# Fitting a nanobody to a putative oxidoreductase

How does a binder grip a surface that mixes positive charge, negative charge, exposed backbone and greasy patches? This site on a putative oxidoreductase has them all, and burying a polar group costs energy unless a partner replaces its water. The structures and binding effects described here come from computation, not from experiments.

The target: MKTSQNTVLITGGSAGIGFEIAKQLSAKNNHVIIIGRNQDRLDKAAAQLQNVTAIKADISNAEDVEALTAKVKKDFPQLNVVINNAGAASINDLLTTPNVFENAQTEMFTNYISVIRLNEKLLPVLQQQSEAAIVNVSSIVAFLPGKQTATYSATKAALHSYTISLRAALEDTKIKVFELMPPLVDTEFSAEIGGHNGIPASQVADEFVAGFETDNFEIRVGGTEPFYRLFLSNPDEALKALHQR

The starting nanobody: QVQLQESGGGLVQAGGSLRLSCAASERTSRFPLMGWFRQGPGKEREFAAAISRSGRSTYYADSVKGRFTISRDNDKNTVYLQMNSLKPDDTAVYYCAAQGVVIIDSYDEEEDYQYWGQGTQVTVSS

Backbone model:
């Protein structure tokens, strides 16, 4: 996929992985639309970048998605890349934590269902482009689920399965479908689940851009790649190794 | 049913200090994020501070950074807000809040917090 002269929409683009991807792509002569729920954080993020538009929207809110996609169709008809990065997560001890069901509903809706809705709404715009991409940000936990993140891990497994099907469904189109699969990244959430060697979000962005340029449709960042290879050969050992921190 | 109870509010002179406490009816370790919001007279409720379950990550609004310190005591199921160098603009009702589900990279949006206390009044006189 070309890495310049794109118009790119990034959900969860004001911080973390989404911001670092926005930073690198905006520096490569792309127009980047960052989506977030907090206007002040969006404004601060946009002020650090060139060629950036910030739009406040909650992808889990149907009215926000309608307004967002209407604005995109009107103001950015050349949109050709969508990066689904926004997410929700909870920590659950399945034996003792109350409200796991409600946590799971929120996580699944944000991480999986909302992605489908946004892609569906934007697909007509992407189909008009000579070159286009959808990027879904999943995780190592899609195939090696975390003990304390069972419901979050399940959402990433669902997104992984959907992404494989989406890629197959769009193979005869000009729309490329990428999956970005980070390991534990050094963030406040990963620290809560014992991420000992969390990589910086900037490394995730670096490896994303490299894989995007070379049409690597499953971009397994850092430790995700060796764990995936171990998983293919010995899934029980891979899971044990991941749970040893 | 999760119940959050604030305490430690009151009247203090400018330049003074107060420590707010938030006691939870359940283990605080079940909440990936707990925090404090405040609502001043005639103002909208705004984010003040948040702390992760482990205490490893702390977040502050720009208006309180360097003056307020959020902390937690897991043995007491309590989160604290140490407020130093208080100003009249810090006068507000302070609310304790908790997230059961974290929106990743979001810590300061009140709609992301599922559990709320009743609030405690802090008044800073000039």
């Amino acid at each position: 996929m070309k890495t310049s002269q794109n118009t790119v929409l990034i959900t969860g683009g004001s911080a973390g992985i989404g911001f670092e991807i926005a930073k690198q792509l905006s520096a490569k002569n792309n127009h980047v639309i960052i989506i977030g729920r907090n206007q002040d954080r969006l404004d601060k993020a946009a002020a650090q970048l060139q060629n950036v538009t910030a739009i406040k929207a909650d992808i889990s809110n149907a009215e926000d998605v309608e307004a967002l996609t209407a604005k995109v169709k009107k103001d950015f008809p050349q949109l050709n890349v969508v990066i689904n990065n926004a997410g929700a997560a909870s920590i659950n001890d399945l034996l003792t934590t109350p409200n796991v069901f409600e946590n799971a509903q929120t996580e699944m809706f944000t991480n999986y269902i909302s992605v489908i809705r946004l892609n569906e709404k934007l697909l007509p715009v992407l189909q008009q482009q000579s070159e286009a991409a959808i990027v879904n940000v999943s995780s190592i936990v899609a195939f090696l689920p975390g003990k304390q993140t069972a419901t979050y891990s399940a959402t990433k497994a669902a997104l992984h399965s959907y992404t494989i099907s989406l890629r197959a469904a769009l193979e005869d189109t000009k729309i490329k479908v990428f999956e970005l699969m980070p390991p534990l990244v050094d963030t406040e959430f990963s620290a809560e689940i014992g991420g000992h060697n969390g990589i910086p979000a900037s490394q995730v962005a670096d490896e994303f851009v490299a894989g995007f340029e070379t049409d690597n449709f499953e971009i397994r960042v850092g430790g995700t790649e060796p764990f995936y290879r171990l998983f293919l050969s010995n899934p029980d050992e891979a899971l044990k190794a991941l749970h040893q921190r | 049913q999760v119940q959050l109870q604030e305490s430690g509010g009151g009247l203090v002179q400018a330049g003074g200090s107060l420590r707010l406490s938030c006691a939870a009816s359940e283990r605080t370790s079940r909440f990936p994020l707990m925090g404090w919001f405040r609502q001043g007279p005639g103002k909208e409720r705004e984010f003040a501070a948040a702390i992760s379950r482990s205490g490893r990550s702390t977040y502050y609004a720009d208006s309180v950074k360097g003056r307020f310190t959020i902390s937690r005591d897991n043995d007491k199921n309590t989160v604290y807000l140490q407020m130093n160098s208080l100003k009249p603009d810090d006068t507000a009702v302070y609310y304790c809040a908790a997230q059961g589900v974290v929106i990743i990279d979001s810590y300061d949006e009140e709609e992301d917090y599922q559990y709320w206390g009743q609030g405690t009044q802090v008044t800073v006189s000039s």

Numbering is sequential along each chain rather than by an antibody convention. Edits are to the binder, whose recognition loops are CDR1, CDR2 and CDR3. Each mutant is built on the best design so far and compared with it.

## R30S+G100S

R30 in CDR1 lies against target P98 and hydrogen-bonds to its backbone, while G100 in CDR3 grazes target S90 and N103. Does R30S+G100S make the binder stick better?

Yes, predicted binding improves, and both edits are kept. S30 gives up the bond to target P98, but S100 forms one with target N103. A small hydroxyl probably suits that amide, though either edit could supply the gain.

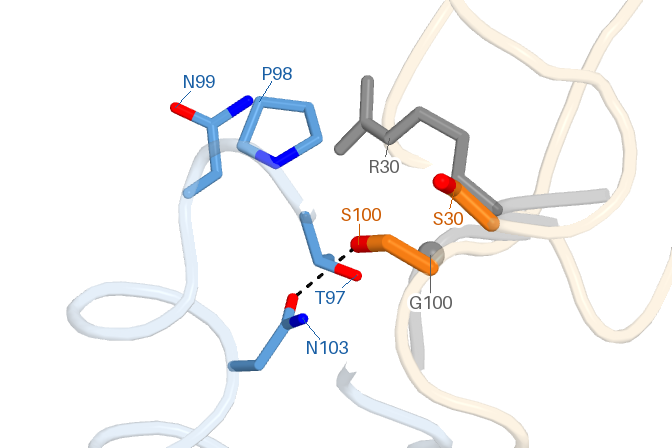
R30S+G100S near target P98 and N103, with old side chains gray, new ones orange and target residues blue. In every panel, a dashed line is a polar contact in that particular model; the text follows the consensus of the predictions, so the two can differ.

## R56H+S57R

In CDR2, R56 packs and hydrogen-bonds with target H196, and S57 brushes target E188. What does R56H+S57R do to complex formation?

It is predicted to change little, so the mutant is set aside. H56 keeps only the packing, and binder S54 loses a hydrogen bond to target E192. R57 adds a salt bridge to target D186 and rests on target A191, perhaps offsetting those losses.

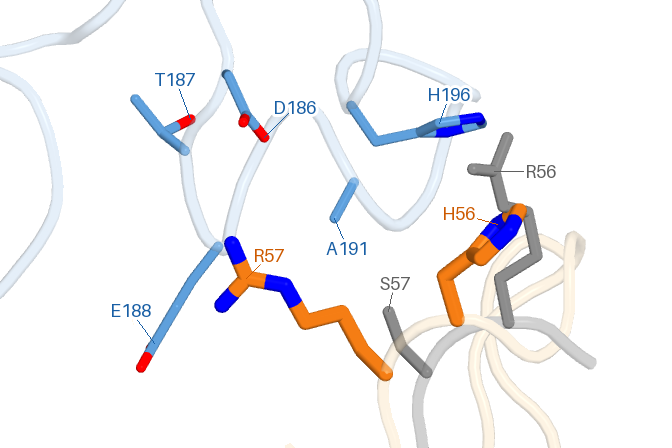
R56H+S57R beside target D186, E188, A191 and H196.

## S52H+V102Q

S52 in CDR2 hydrogen-bonds to target E192. V102 in CDR3 pairs backbones with target A89 and leans on target F189. Does S52H+V102Q help or harm?

It harms predicted binding and is dropped. Q102 keeps the backbone pairing but not the aromatic contact, binder H52 and S54 make no bond to target E192, and binder I104 slips off target A88 and A89. The larger side chains may unseat both loops.

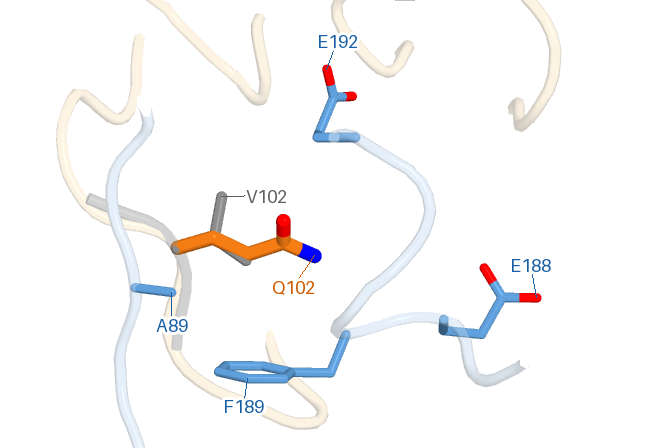
V102Q near target A89, F189 and E192.

## S100D+D105I

In CDR3, S100 bonds to target N103 and D105 sits against target A15. Is it true that S100D+D105I would impair recognition?

True, predicted recognition falls sharply, and the mutant is discarded. No reliable bound arrangement emerges, so explanations are tentative. Aspartate may be costly to bury at 100, or isoleucine may be unsuited to the charged surroundings of 105.

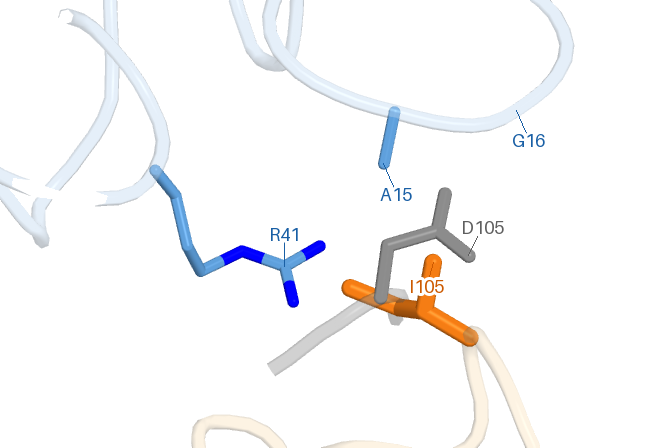
D105I beside target A15, G16 and R41.

## V101I+I103L

Within CDR3, V101 contacts target N103 and T106, and I103 contacts target R37 and A88. Would V101I+I103L give a better grip?

No, the predicted grip is weaker, and neither edit stays. The complex cannot be modelled with confidence. Both edits preserve hydrophobic character, so added bulk at 101 or altered branching at 103 may be responsible.

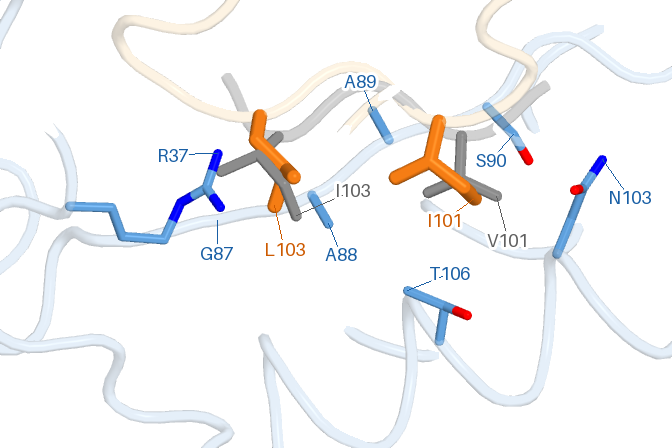
V101I+I103L among target R37, A88, N103 and T106.

## Y59K+D105N

Y59 in CDR2 rests on target E188, and D105 in CDR3 on target A15. How does complex formation respond to Y59K+D105N?

It is expected to stay about level, and the best design so far stands. K59 adds a salt bridge to target E188, while N105 retains the contact with target A15. An exposed ion pair may earn little, and a similarly sized neutral amide seems tolerable at 105.

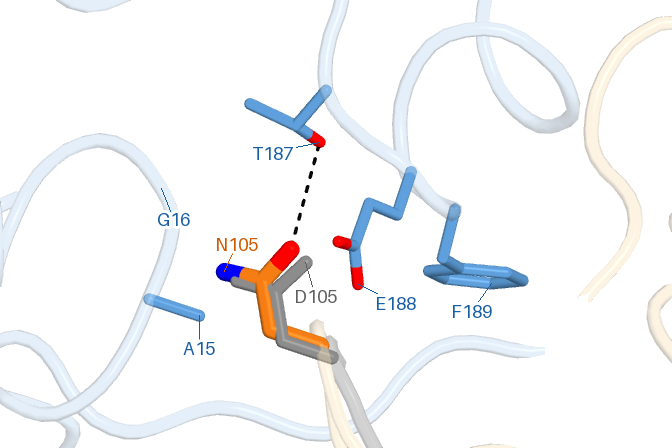
D105N near target A15, E188 and F189.

## S54Y+I104V

S54 in CDR2 bonds to target E192 through backbone and side chain. I104 in CDR3 pairs backbones with target G87 and packs along target G87, A88 and A89. Is S54Y+I104V a help or a harm?

It is a large predicted harm, and is rejected. With no trustworthy model of the complex, the cause stays open. Tyrosine may crowd CDR2, or valine may fill too little space at 104.

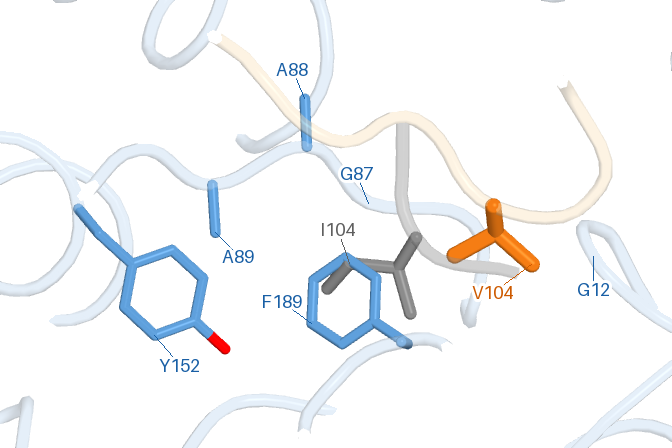
I104V beside target G87, A88, A89 and F189.

## S54I+S106R

S54 bonds to target E192, and S106 in CDR3 to target R41. Would S54I+S106R impair recognition?

Yes, recognition is predicted to suffer, so both serines remain. I54 makes only glancing contact with target A191 and E192, and R106 lies against the like charge of target R37. Binder R56, I104 and D105 also lose packing. Repulsion and lost hydrogen bonds could both contribute.

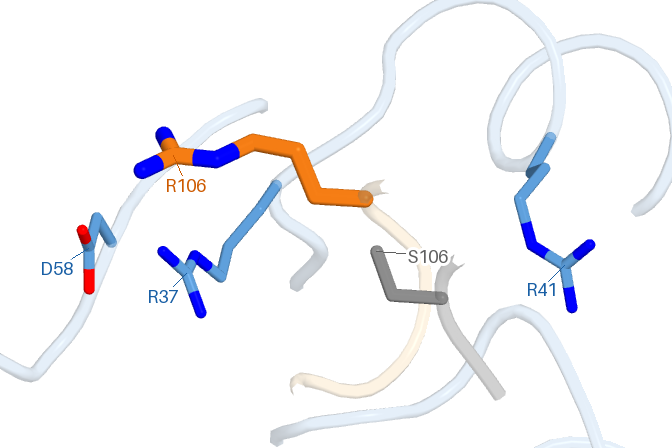
S106R near target R37, R41 and D58.

## D105L+E111D

In CDR3, D105 touches target A15, while E111 only skims target R37. Does the binder hold on better with D105L+E111D?

No, predicted binding is much worse, and the mutant is abandoned without a dependable bound structure. Both hydrophobic replacements at 105 have now fared badly, whereas asparagine was tolerated. This suggests a need for polarity, although each came with another edit.

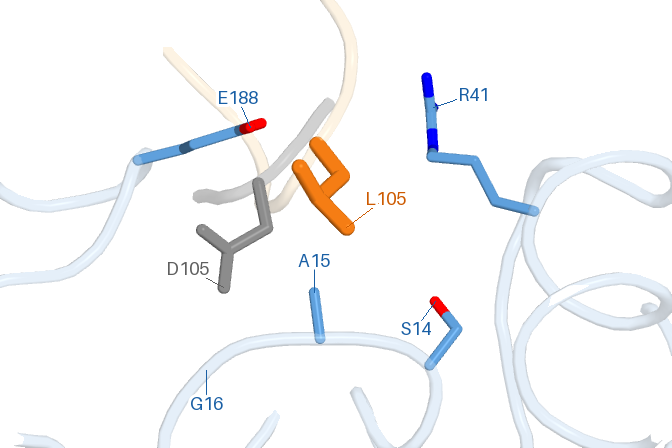
D105L near target S14, A15, R41 and E188.

## I103Q+Q114K

I103 packs against target R37 and A88, while Q114, later in CDR3, has no lasting target contact. What is the effect of I103Q+Q114K on complex formation?

It is predicted to be favoured, making this the best design so far. Q103 keeps the same packing partners, and K114 just reaches target E102. Binder S52 and S54 lose their bonds to target E192, which binder L33 and V102 now lean on, and binder V101 gains target A88. Glutamine may suit an arginine neighbour better, but the edits cannot be separated.

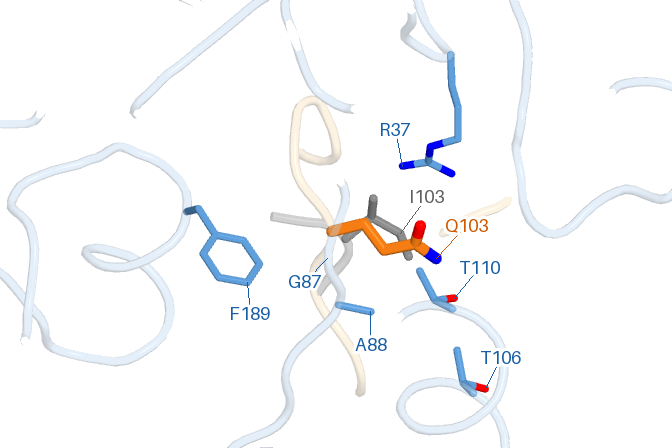
I103Q among target R37, A88, T106 and T110.

## I104Q+E109L

I104 now touches target G12, N85, A86 and F189 and pairs backbones with target G87. E109, also in CDR3, hydrogen-bonds and packs with target N38. Does I104Q+E109L help or harm?

It helps predicted binding, and both edits carry forward. Q104 loses the backbone pairing but keeps target F189 and bonds to target N85. L109 trades its predecessor's hydrogen bond for packing across target R37 and N38. Glutamine may satisfy a polar recess while leucine covers the arginine's hydrocarbon stem.

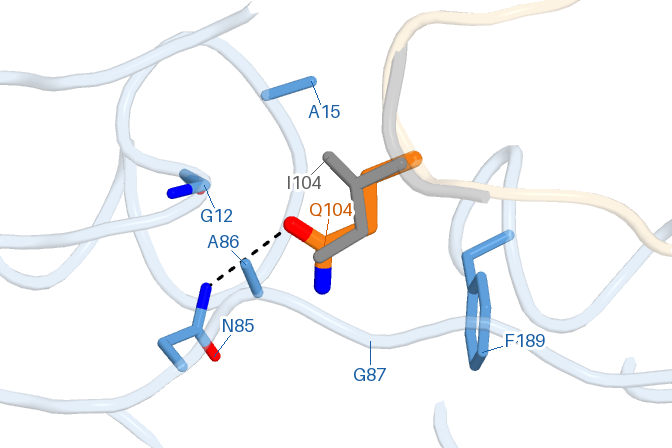
I104Q near target N85, G87 and F189.

## S29R+Q103E

S29 in CDR1 brushes target I91, and Q103 lies on target R37 and A88. Is it true that S29R+Q103E impairs recognition?

Not true: predicted recognition holds steady, and the edits are not adopted. R29 remains peripheral. E103 forms a salt bridge with target R37, while binder Q104 exchanges its bond to target N85 for contact with target A15. The ion pair may merely repay the cost of burying a charge.

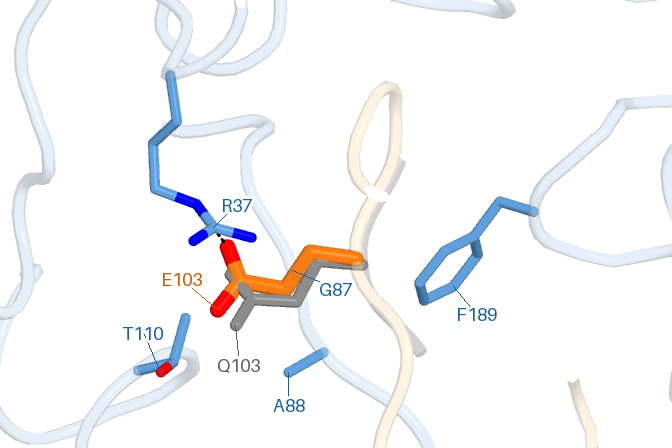
Q103E beside target R37, A88 and T110.

## S100T+D112Y

In CDR3, S100 bonds to target N103 and D112 forms a salt bridge with target R37. Does S100T+D112Y tighten binding?

No, binding is predicted to weaken, and the mutant is left behind. T100 keeps its bond, and Y112 hydrogen-bonds to target R37 and D58. Binder R53 and S54 regain target E192, but binder L33 and V102 leave it, and binder Q104 loses target N85. The added bulk may shift the loops unfavourably.

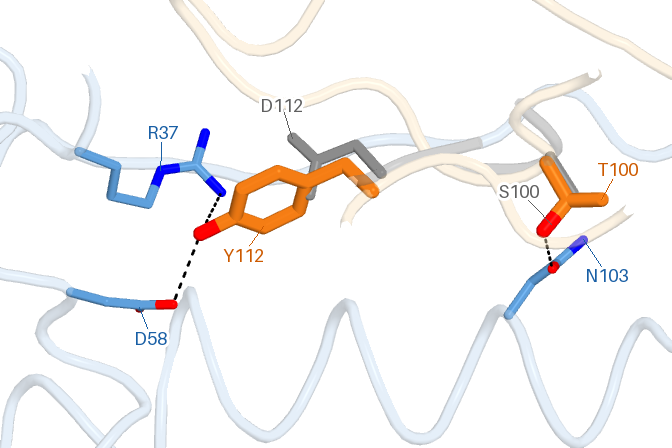
S100T+D112Y with target R37, D58 and N103.

## R53S+D112N

R53 in CDR2 rests on target I91 and bonds to target Q148, while D112 pairs with the charge of target R37. How does R53S+D112N affect complex formation?

The prediction is favourable, and this becomes the best design so far. S53 makes only light contact with target I91 and E192. N112 hydrogen-bonds to target R37, as binder Q103 now does too, though binder Q104 loses its bond to target N85 and some packing disappears elsewhere. Neutral amides may suit the arginine, or a smaller residue 53 may ease the fit; the contacts do not settle it.

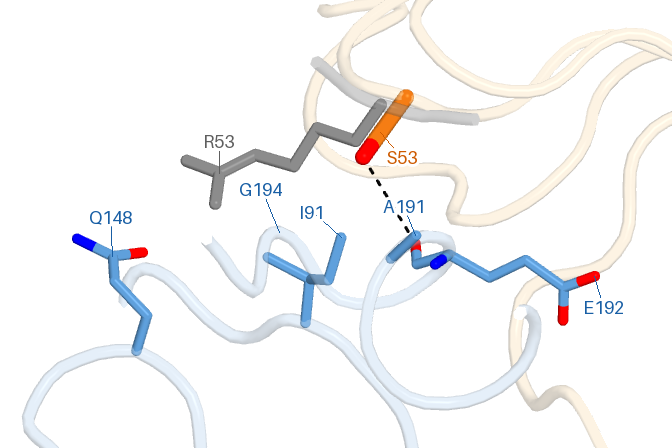
R53S near target I91, Q148 and E192.

## L33Q+Q103I

L33 in CDR1 leans on target E192. Q103 bonds to target R37 and packs against it and target A88. Does L33Q+Q103I help or harm?

It harms predicted binding greatly and is not kept. Q33 has no stable target contact, and I103 retains only the packing on target R37. Binder P32, Y59 and D105 lose interactions too, despite new bonds from binder S53 and S54 to target E192. Isoleucine served at 103 in earlier designs, so the damage may reflect its changed neighbours or the loss of leucine at 33.

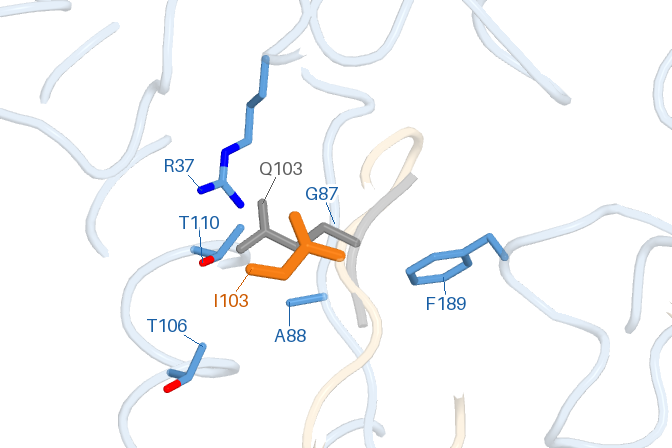
Q103I near target R37, A88 and F189.

## R56P+E111V

R56 in CDR2 now grazes target G195 and H196, and E111 in CDR3 grazes target R37. Would R56P+E111V impair recognition?

Yes, predicted recognition declines, and the edits are dropped. P56 loses touch with the target, V111 stays marginal, and binder S54 gains a bond to the backbone of target E192. These small changes explain little. Proline may distort CDR2, or the negative charge near target R37 may be missed.

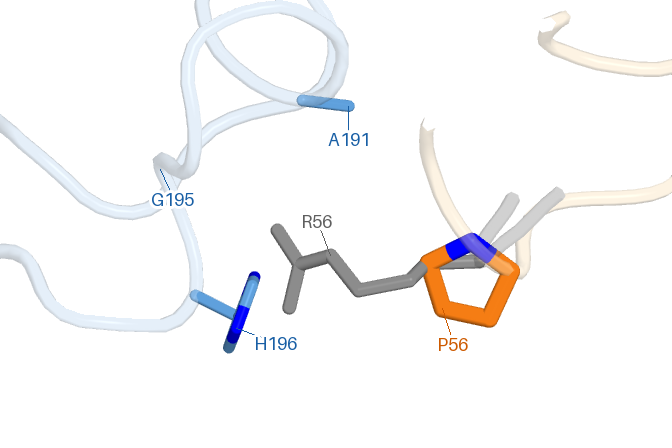
R56P near target A191, G195 and H196.

## The overall best design

The best design carries R30S+R53S+G100S+I103Q+I104Q+E109L+D112N+Q114K. Its predicted binding is far better than that of the start, with moderate confidence in the modelled interface.

Its sequence: QVQLQESGGGLVQAGGSLRLSCAASERTSSFPLMGWFRQGPGKEREFAAAISSSGRSTYYADSVKGRFTISRDNDKNTVYLQMNSLKPDDTAVYYCAAQSVVQQDSYDLEENYKYWGQGTQVTVSS

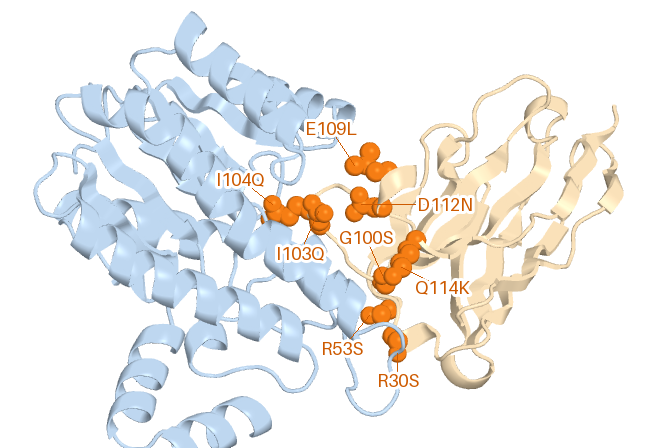
The whole final complex, with the target pale blue, the binder pale orange and side chains that differ from the start as orange spheres.

## What does this target want from a binder?

The predictions favor an interface carried by CDR3. Binder S100 offers a small hydroxyl to target N103, V101 supplies compact hydrophobic packing on target A88, A89 and T106, and V102 pairs backbones with target A89. Binder Q104 reaches target F189 with a long, neutral side chain.

Around target R37, they favor amides at binder 103 and 112, with leucine alongside at 109. Binder 105 appears to need a short polar side chain, and with Y107 and D108 it engages target S14, N38 and R41. In the other loops, binder P32 packs on target I91, binder L33 and Y59 hold target E192, and serines suffice at binder 30 and 53.

The predictions argue against hydrophobic residues at binder 105, extra bulk at 52, 54 and 100 to 102, arginine at 106 and proline at 56. Added salt bridges bring no clear predicted gain. Because every mutant pairs two edits, these preferences remain inferences.